# Reading a nanobody interface, one mutation at a time

The starting design is a 121-residue nanobody that sits against a mostly helical face of its target, a cytochrome oxidase c subunit VIb-domain-containing protein from Sordariomycetes.

Target sequence: MGVLGYFTTSPDDKRKEEVRTGAVAPDRSERKRCWEARDSYFRCLDKHDVIDSVTGEGKTIADRECAAENKVFEQDCATAWVTYFKKFRVAEYQKKKTLERLQKEGANSMSADSAAKR

Starting nanobody: QVQLVETGGGLVQPGGSLRLSCTASGFTFSNSDMHWVRQAPGKGLEWLSGIRSDDGKTMYADSVKGRFTISRDNAKNTLYLQMNSLQPDDTAVYFCAKMDKSRPDSDDYYWGQGTQVTVSS

The two are predicted to dock like this:
């Protein structure tokens, strides 16, 4: 009587909190919702030219401009994985920039070699 | 079946060090991104570190960067966490975890039973 009589919490709210804290592992549909919420947050970061949402100026902008998306992301994913995904975003961006630079340097080197052969 | 077994936890004084191990079976370890997470008493899971399978790149949460080092030995199907400069706030159950975020319809989301680390004087 007492426990049931003093609160109303939907089963979805309980399940989301259990997944968020790591009390239960998410099922396949919960993982998909998590990744969709992550992508929505990252689209908001892209819109504001934020790569690193965890430190520095990027964190300040993300906390101001993308708070609603971050709230859904944090609700739909385990907290541990939210932290990881934000770090992974930065790592992937740096990898992409490095590869683009190397490709441009390779193309420039091939062009110079072709000119010398003339 | 996927199994992850963590070992190496224990009681240590502040400033001390521990090395955790996670022995993996039931999947191709060398193809999996691996992680360390922890859960302090009364708190949710905290991601600490990850190591990628494709290029071996390591990542760390700010709370442990510079103190913890993740590594892997694919020949032994074993993941490691070297923990230095331990403080009371590092007291938690530590889990290794398998999660491949690049495959959203994959069932690759597992963790072990955990190993207790207690930092107390």
């Amino acid at each position: 009587m007492g426990v049931l009589g003093y609160f109303t919490t939907s089963p979805d709210d309980k399940r989301k909190e259990e997944v968020r804290t790591g009390a239960v592992a998410p099922d396949r549909s919960e993982r998909k919702r998590c990744w969709e919420a992550r992508d929505s947050y990252f689209r908001c970061l892209d819109k504001h030219d934020v790569i690193d949402s965890v430190t520095g100026e990027g964190k300040t902008i993300a906390d101001r401009e993308c708070a609603a998306e971050n709230k859904v992301f944090e609700q739909d994913c385990a907290t541990a994985w939210v932290t990881y995904f934000k770090k992974f975003r930065v790592a992937e961006y740096q990898k992409k920039k490095t590869l683009e630079r190397l490709q441009k340097e390779g193309a420039n080197s091939m062009s110079a070699d072709s000119a010398a052969k003339r | 079946q996927v199994q992850l077994v963590e070992t190496g936890g224990g009681l240590v004084q502040p400033g001390g060090s521990l090395r955790l191990s996670c022995t993996a079976s039931g999947f191709t370890f060398s193809n999996s991104d691996m992680h360390w997470v922890r859960q302090a008493p009364g708190k949710g899971l905290e991601w600490l570190s990850g190591i990628r399978s494709d290029d071996g790149k390591t990542m760390y949460a700010d709370s442990v960067k510079g103190r913890f080092t993740i590594s892997r030995d694919n020949a032994k199907n074993t993941l490691y966490l070297q923990m230095n400069s331990l403080q009371p706030d590092d007291t938690a159950v530590y889990f290794c975890a398998k999660m491949d975020k690049s495959r959203p319809d994959s069932d690759d989301y597992y963790w072990g039973q955990g190993t207790q680390v207690t930092v107390s004087s």

Numbering runs sequentially along each chain, without an antibody scheme. The binder's H35, W47, M59 and M99 cover an aromatic patch formed by target W81, Y84, F85 and F88. On one side, CDR2 makes salt bridges with target E92 and K95; on the other, CDR3 reaches target R28, R31 and W35. All structures here are models, and the binding effects estimated from them have not been tested in the laboratory.

Each design adds one mutation to the incumbent, the best design so far, and is compared with it.

## D105→I

The binder's D105, in CDR3, makes a backbone hydrogen bond with target R28. What happens when isoleucine replaces it?

The design is predicted to bind more weakly, and D105 stays. The model cannot place the variant reliably, so its contacts are unknown. An acidic side chain may suit this arginine-rich edge better than a hydrocarbon.

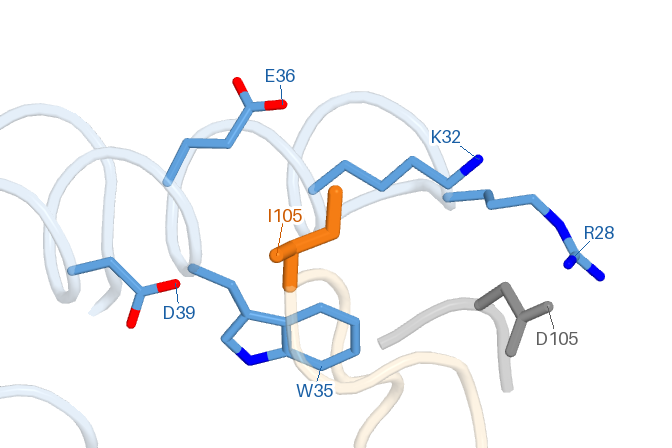
D105→I laid onto the earlier pose, with the old side chain gray, the new one orange and target residues, including R28, K32 and W35, blue. Dashes in these pictures mark polar contacts in a single prediction; a bond that most other predictions lack is treated as absent in the text.

## M59→F

In CDR2, M59 lies against target Y84, F88 and A91. How does phenylalanine fare among these neighbors?

The mutation is predicted to be harmful and is dropped. No dependable binding geometry emerges; perhaps flexible methionine fits a space that a rigid ring cannot.

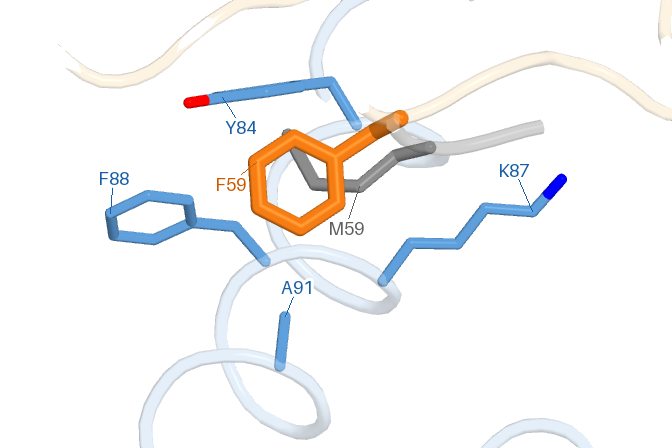
M59→F beside target Y84, K87, F88 and A91.

## K101→L

CDR3 residue K101 rests on target F88. Does trading its charge for leucine matter?

Predicted binding is about the same, so the incumbent stands. Leucine touches target W35, Y84 and F85 instead of F88, apparently an even exchange.

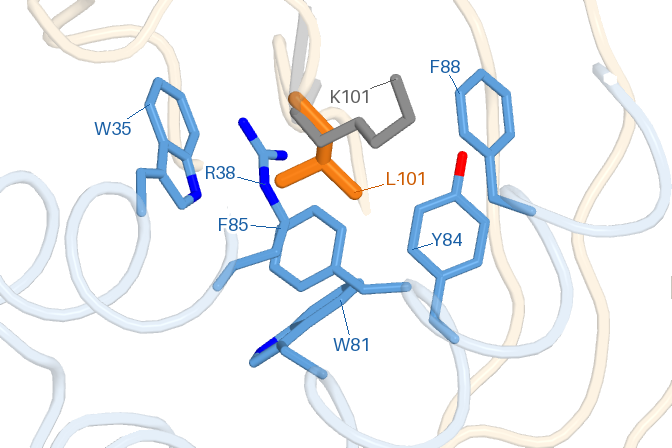
K101→L among target W35, Y84, F85 and F88.

## P104→W

The binder's P104, in CDR3, leans on target W35. What does tryptophan do in its place?

It is predicted to weaken binding, and proline remains. The variant's placement is uncertain, but so large a side chain could crowd the loop.

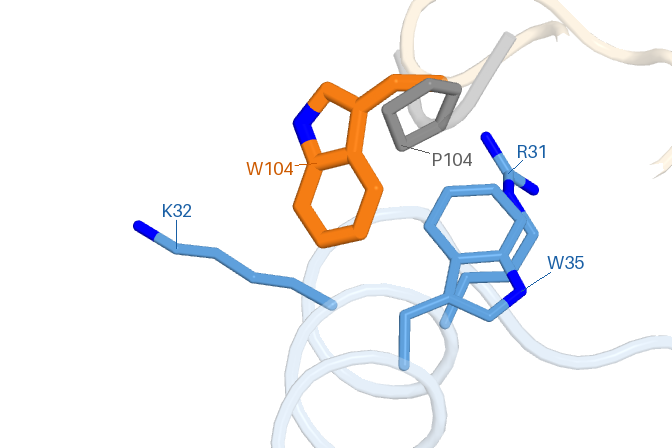
P104→W near target R31, K32 and W35.

## H35→L

H35, in CDR1, contacts target W81 and Y84. How does leucine compare?

This design is predicted to bind more weakly and is set aside. Without a trustworthy model of the complex, one can only suggest that histidine's flat, polar ring fits these aromatics better.

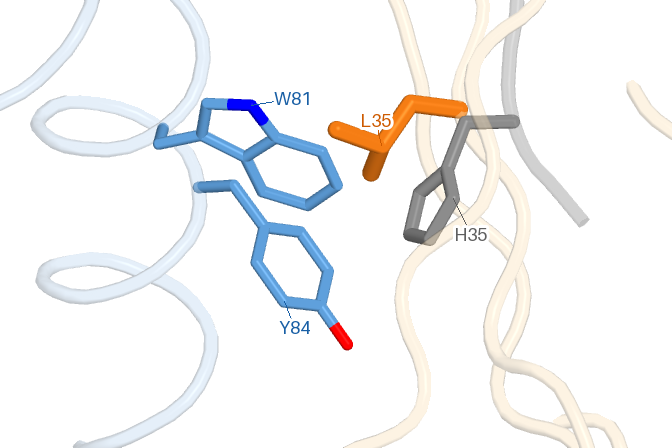
H35→L beside target W81 and Y84.

## Y109→M

CDR3's Y109 nestles against target P26, R31 and W81, and hydrogen-bonds to W81. What follows from a change to methionine?

Weaker binding is predicted, so tyrosine stays. The new contacts are unresolved, but methionine lacks both the broad ring and the hydroxyl, and either loss could matter.

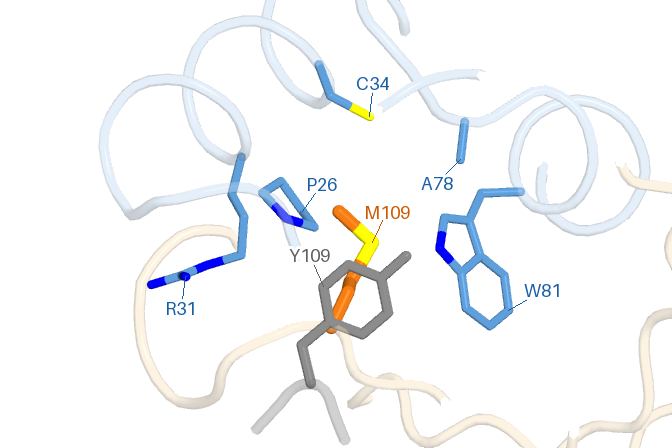
Y109→M with target P26, R31 and W81.

## D105→N

Asparagine is close in shape to the binder's D105, which has the backbone hydrogen bond with target R28. What is the effect of this neutral substitute?

It is predicted to be harmful and is not kept. The complex again has no reliable arrangement. Isoleucine and asparagine both remove a negative charge, which suggests that charge matters here.

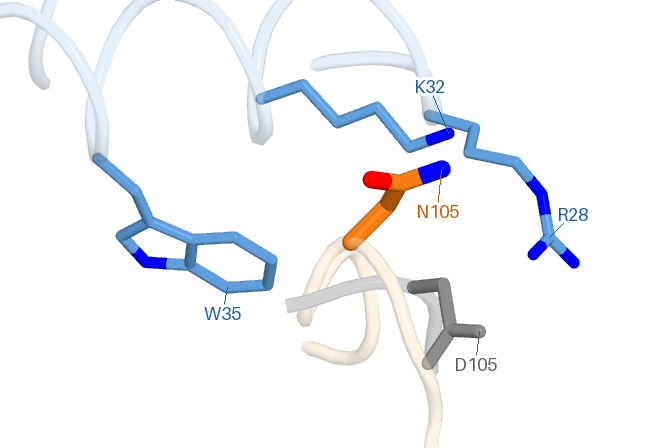
D105→N laid onto the earlier pose, near target R28, K32 and W35.

## S106→Q

S106, in CDR3, forms a backbone hydrogen bond with target R31. How does the longer glutamine affect binding?

The mutation is predicted to weaken it, leaving the incumbent in place. There is no credible pose to explain why, though the loop may need a small residue here.

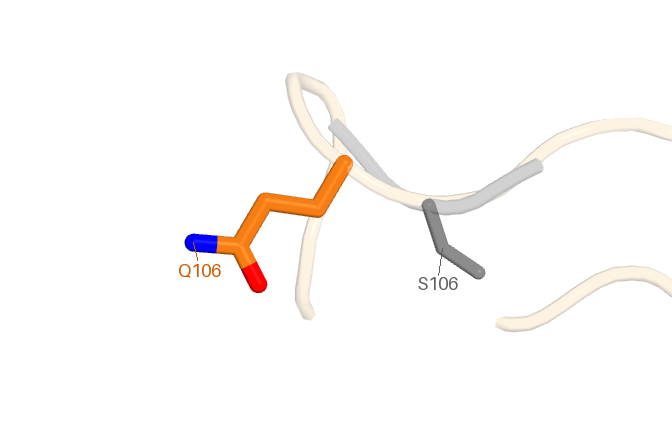
S106→Q, with no target residue close enough to be drawn.

## P104→T

What if the binder's P104, resting against target W35, becomes threonine?

The design is predicted to bind more weakly and is discarded. Its position on the target is unclear. Threonine's branched, polar side chain may fit poorly or alter the turn of CDR3.

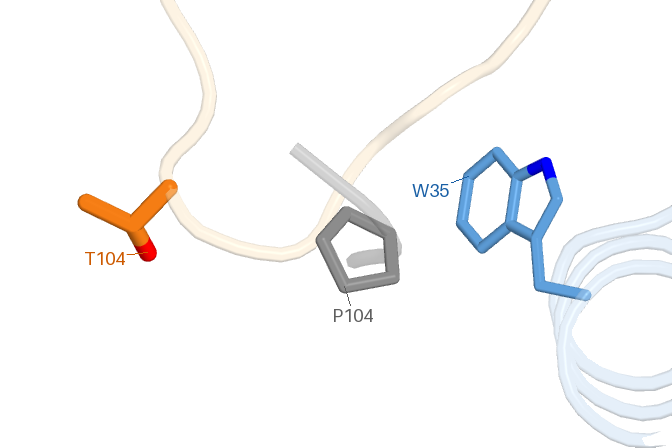
P104→T laid onto the earlier pose, beside target W35.

## R103→S

R103, in CDR3, only grazes target W35. Does shortening it to serine make a difference?

The design is predicted to bind more tightly and becomes the incumbent. Serine also makes little contact with W35, but the binder's P104 now reaches target K32. Removing a bulky positive residue near a positive stretch of the target may let the loop settle closer.

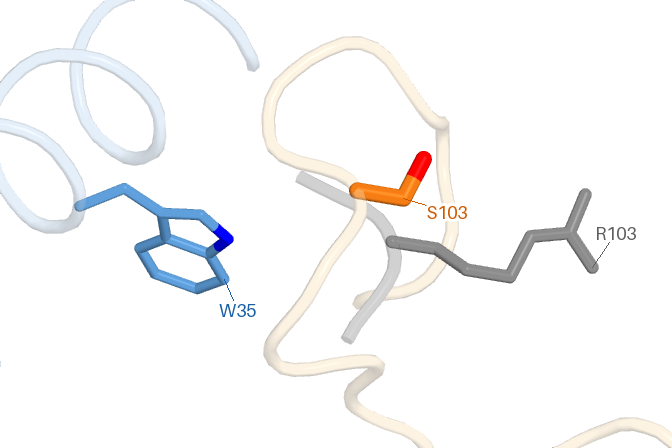
R103→S near target W35.

## K101→Y

In this incumbent, the binder's K101 touches target F88 and makes backbone hydrogen bonds with target W35 and R38. What does tyrosine change?

It is predicted to strengthen binding and is carried forward with S103. Y101 keeps the backbone bonds and lies against target R38, F42, Y84, F85 and F88. Its ring probably fills this aromatic hollow better than lysine, or than leucine does in the earlier background. The gain comes despite a lost salt bridge between binder D107 and target R31.

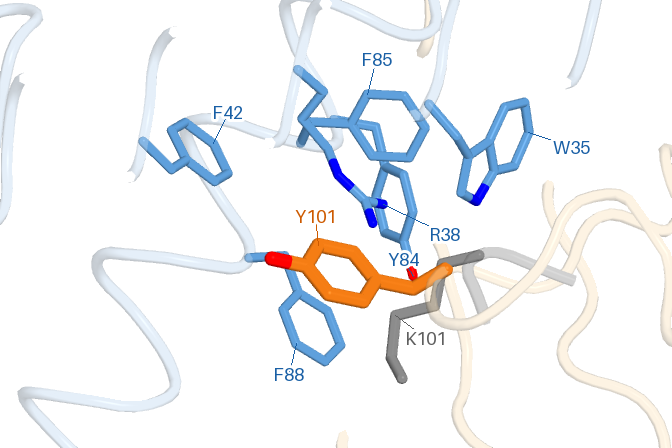
K101→Y among target W35, R38, F42, Y84, F85 and F88.

## Y101→F

The binder's Y101 now spans target R38, F42, Y84, F85 and F88, with backbone bonds to W35 and R38. What happens when phenylalanine removes just its hydroxyl?

The mutation is predicted to be harmful, so Y101 stays. Phenylalanine contacts target W35, W81, Y84 and F85, without the backbone bonds. Binder D107 regains its bridge to target R31, but binder A97 loses target W81, and binder M99 loses target W35 and Y84. The hydroxyl may help orient the ring and, through it, the loop.

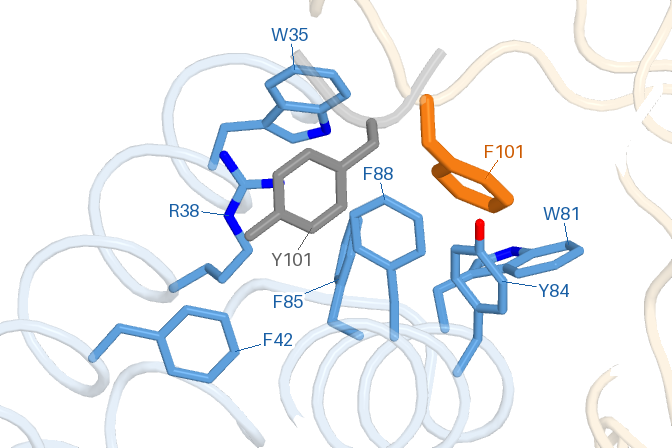
Y101→F with target W35, R38, W81, Y84, F85 and F88.

## S102→K

S102, in CDR3, makes only glancing contact with target W35. How does lysine fare?

It is predicted to be harmless but no real improvement, and serine is retained. Lysine likewise just brushes W35, suggesting that this side chain contributes little.

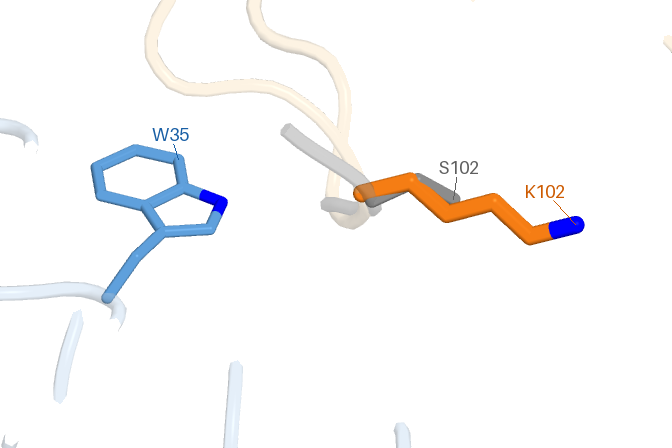
S102→K near target W35.

## D33→I

CDR1's D33 sits at the fringe of target Y84. What does isoleucine do there?

The design is predicted to bind far more weakly and is rejected. Isoleucine hardly reaches Y84 either. Elsewhere, binder R52 loses contact with target F88, while binder M99 loses its contact, and Y101 its backbone bond, with target W35. Salt bridges gained from binder D54 to target K95 and binder D107 to target R31 do not compensate. Direct contact cannot explain the drop; aspartate may organize the surrounding loops.

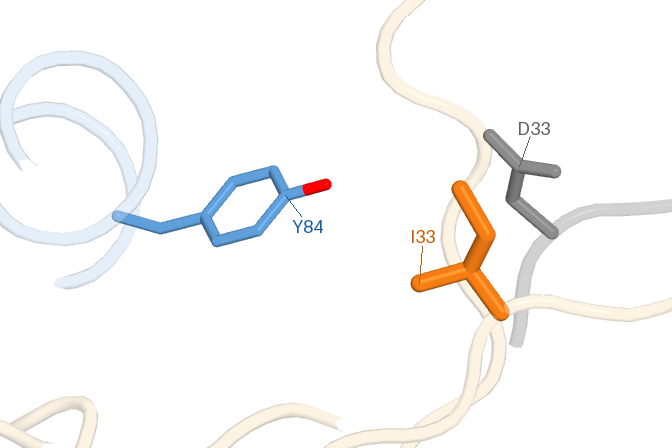
D33→I beside target Y84.

## K57→I

K57, in CDR2, rests against target A91. How does a change to isoleucine play out?

It is predicted to be helpful and joins S103 and Y101 in the incumbent. I57 lies against target K95 instead. It plausibly suits that lysine's hydrocarbon stem while removing a positive charge from its vicinity.

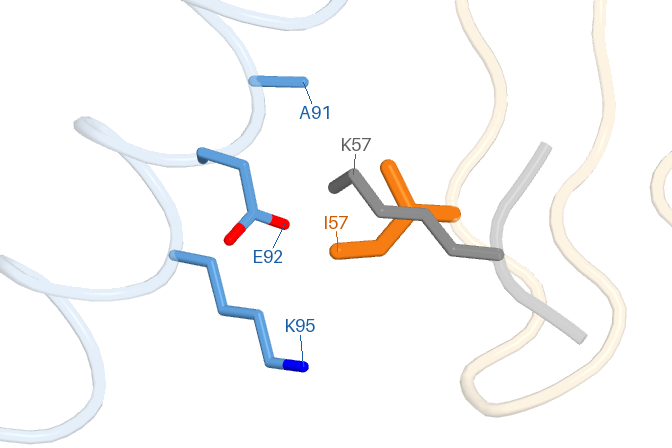
K57→I near target A91, E92 and K95.

## H35→L alongside I57, Y101 and S103

The binder's H35 still touches target W81 and Y84. How does leucine fare in this background?

The mutation is predicted to weaken binding greatly, and histidine stays. Leucine touches the same residues, and binder D33 gains a hydrogen bond to target Y84. However, binder W47 loses target W81, and target W35 loses both its contact with binder M99 and its backbone bond with binder Y101. Histidine seems to support the fit of its neighbors.

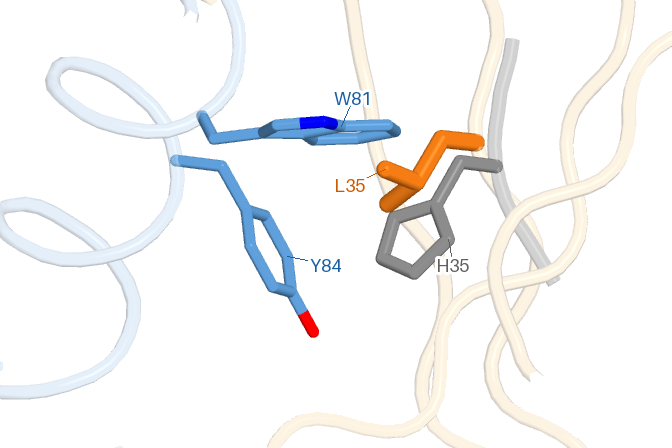
H35→L with target W81 and Y84.

## P104→A

The binder's P104 now meets target R31, K32 and W35, with a backbone hydrogen bond to R31. What does alanine do?

The mutation is predicted to leave binding essentially unchanged, so the incumbent keeps proline. Alanine preserves all these contacts. Compactness may matter more than the proline ring, although tryptophan and threonine are judged in an earlier background.

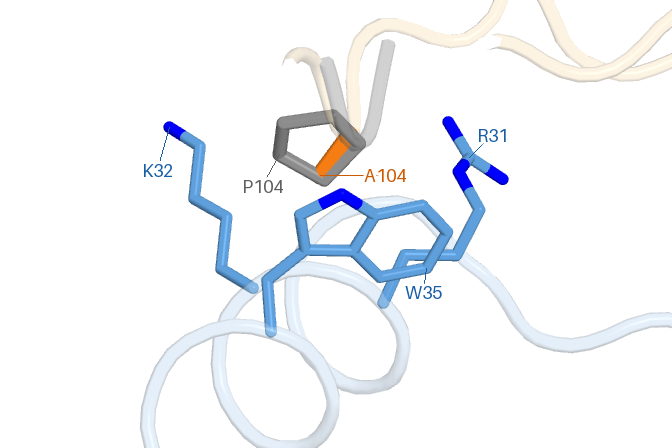
P104→A beside target R31, K32 and W35.

## K57→I, K101→Y and R103→S together

The best design of the series carries these three mutations and is predicted to bind far more tightly than the start, with a confidently modeled interface.

Final nanobody: QVQLVETGGGLVQPGGSLRLSCTASGFTFSNSDMHWVRQAPGKGLEWLSGIRSDDGITMYADSVKGRFTISRDNAKNTLYLQMNSLQPDDTAVYFCAKMDYSSPDSDDYYWGQGTQVTVSS

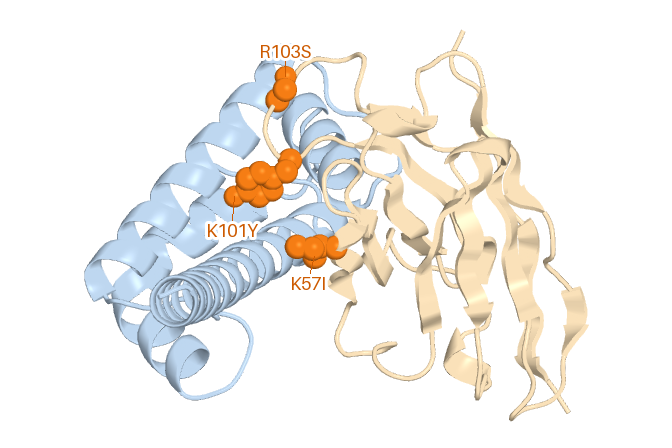
The whole final complex, with the target pale blue, the binder pale orange and the changed side chains I57, Y101 and S103 as orange spheres.

## What this target wants from a binder

The predictions favor close coverage of target W81, Y84, F85 and F88. On the binder, that means histidine at 35, flexible methionine at 59 and tyrosines at 101 and 109. W47 and M99 also cover this patch, though neither is varied here.

Near the target's basic R28, R31 and K32, the models prefer a CDR3 with acidic D105, small serines at 103 and 106, and compact proline or alanine at 104. Beside target K95, they favor isoleucine over lysine at binder position 57. Salt bridges from binder R52, D55 and D62 to target E92, K95 and K87, respectively, line the final interface.

The predictions argue against bulky or branched residues at binder position 104, neutralizing D105, removing the hydroxyl of Y101, and putting branched hydrocarbons in place of D33 or H35. Even a residue with almost no target contact can matter, so each mutation is best judged by its effect on the whole interface.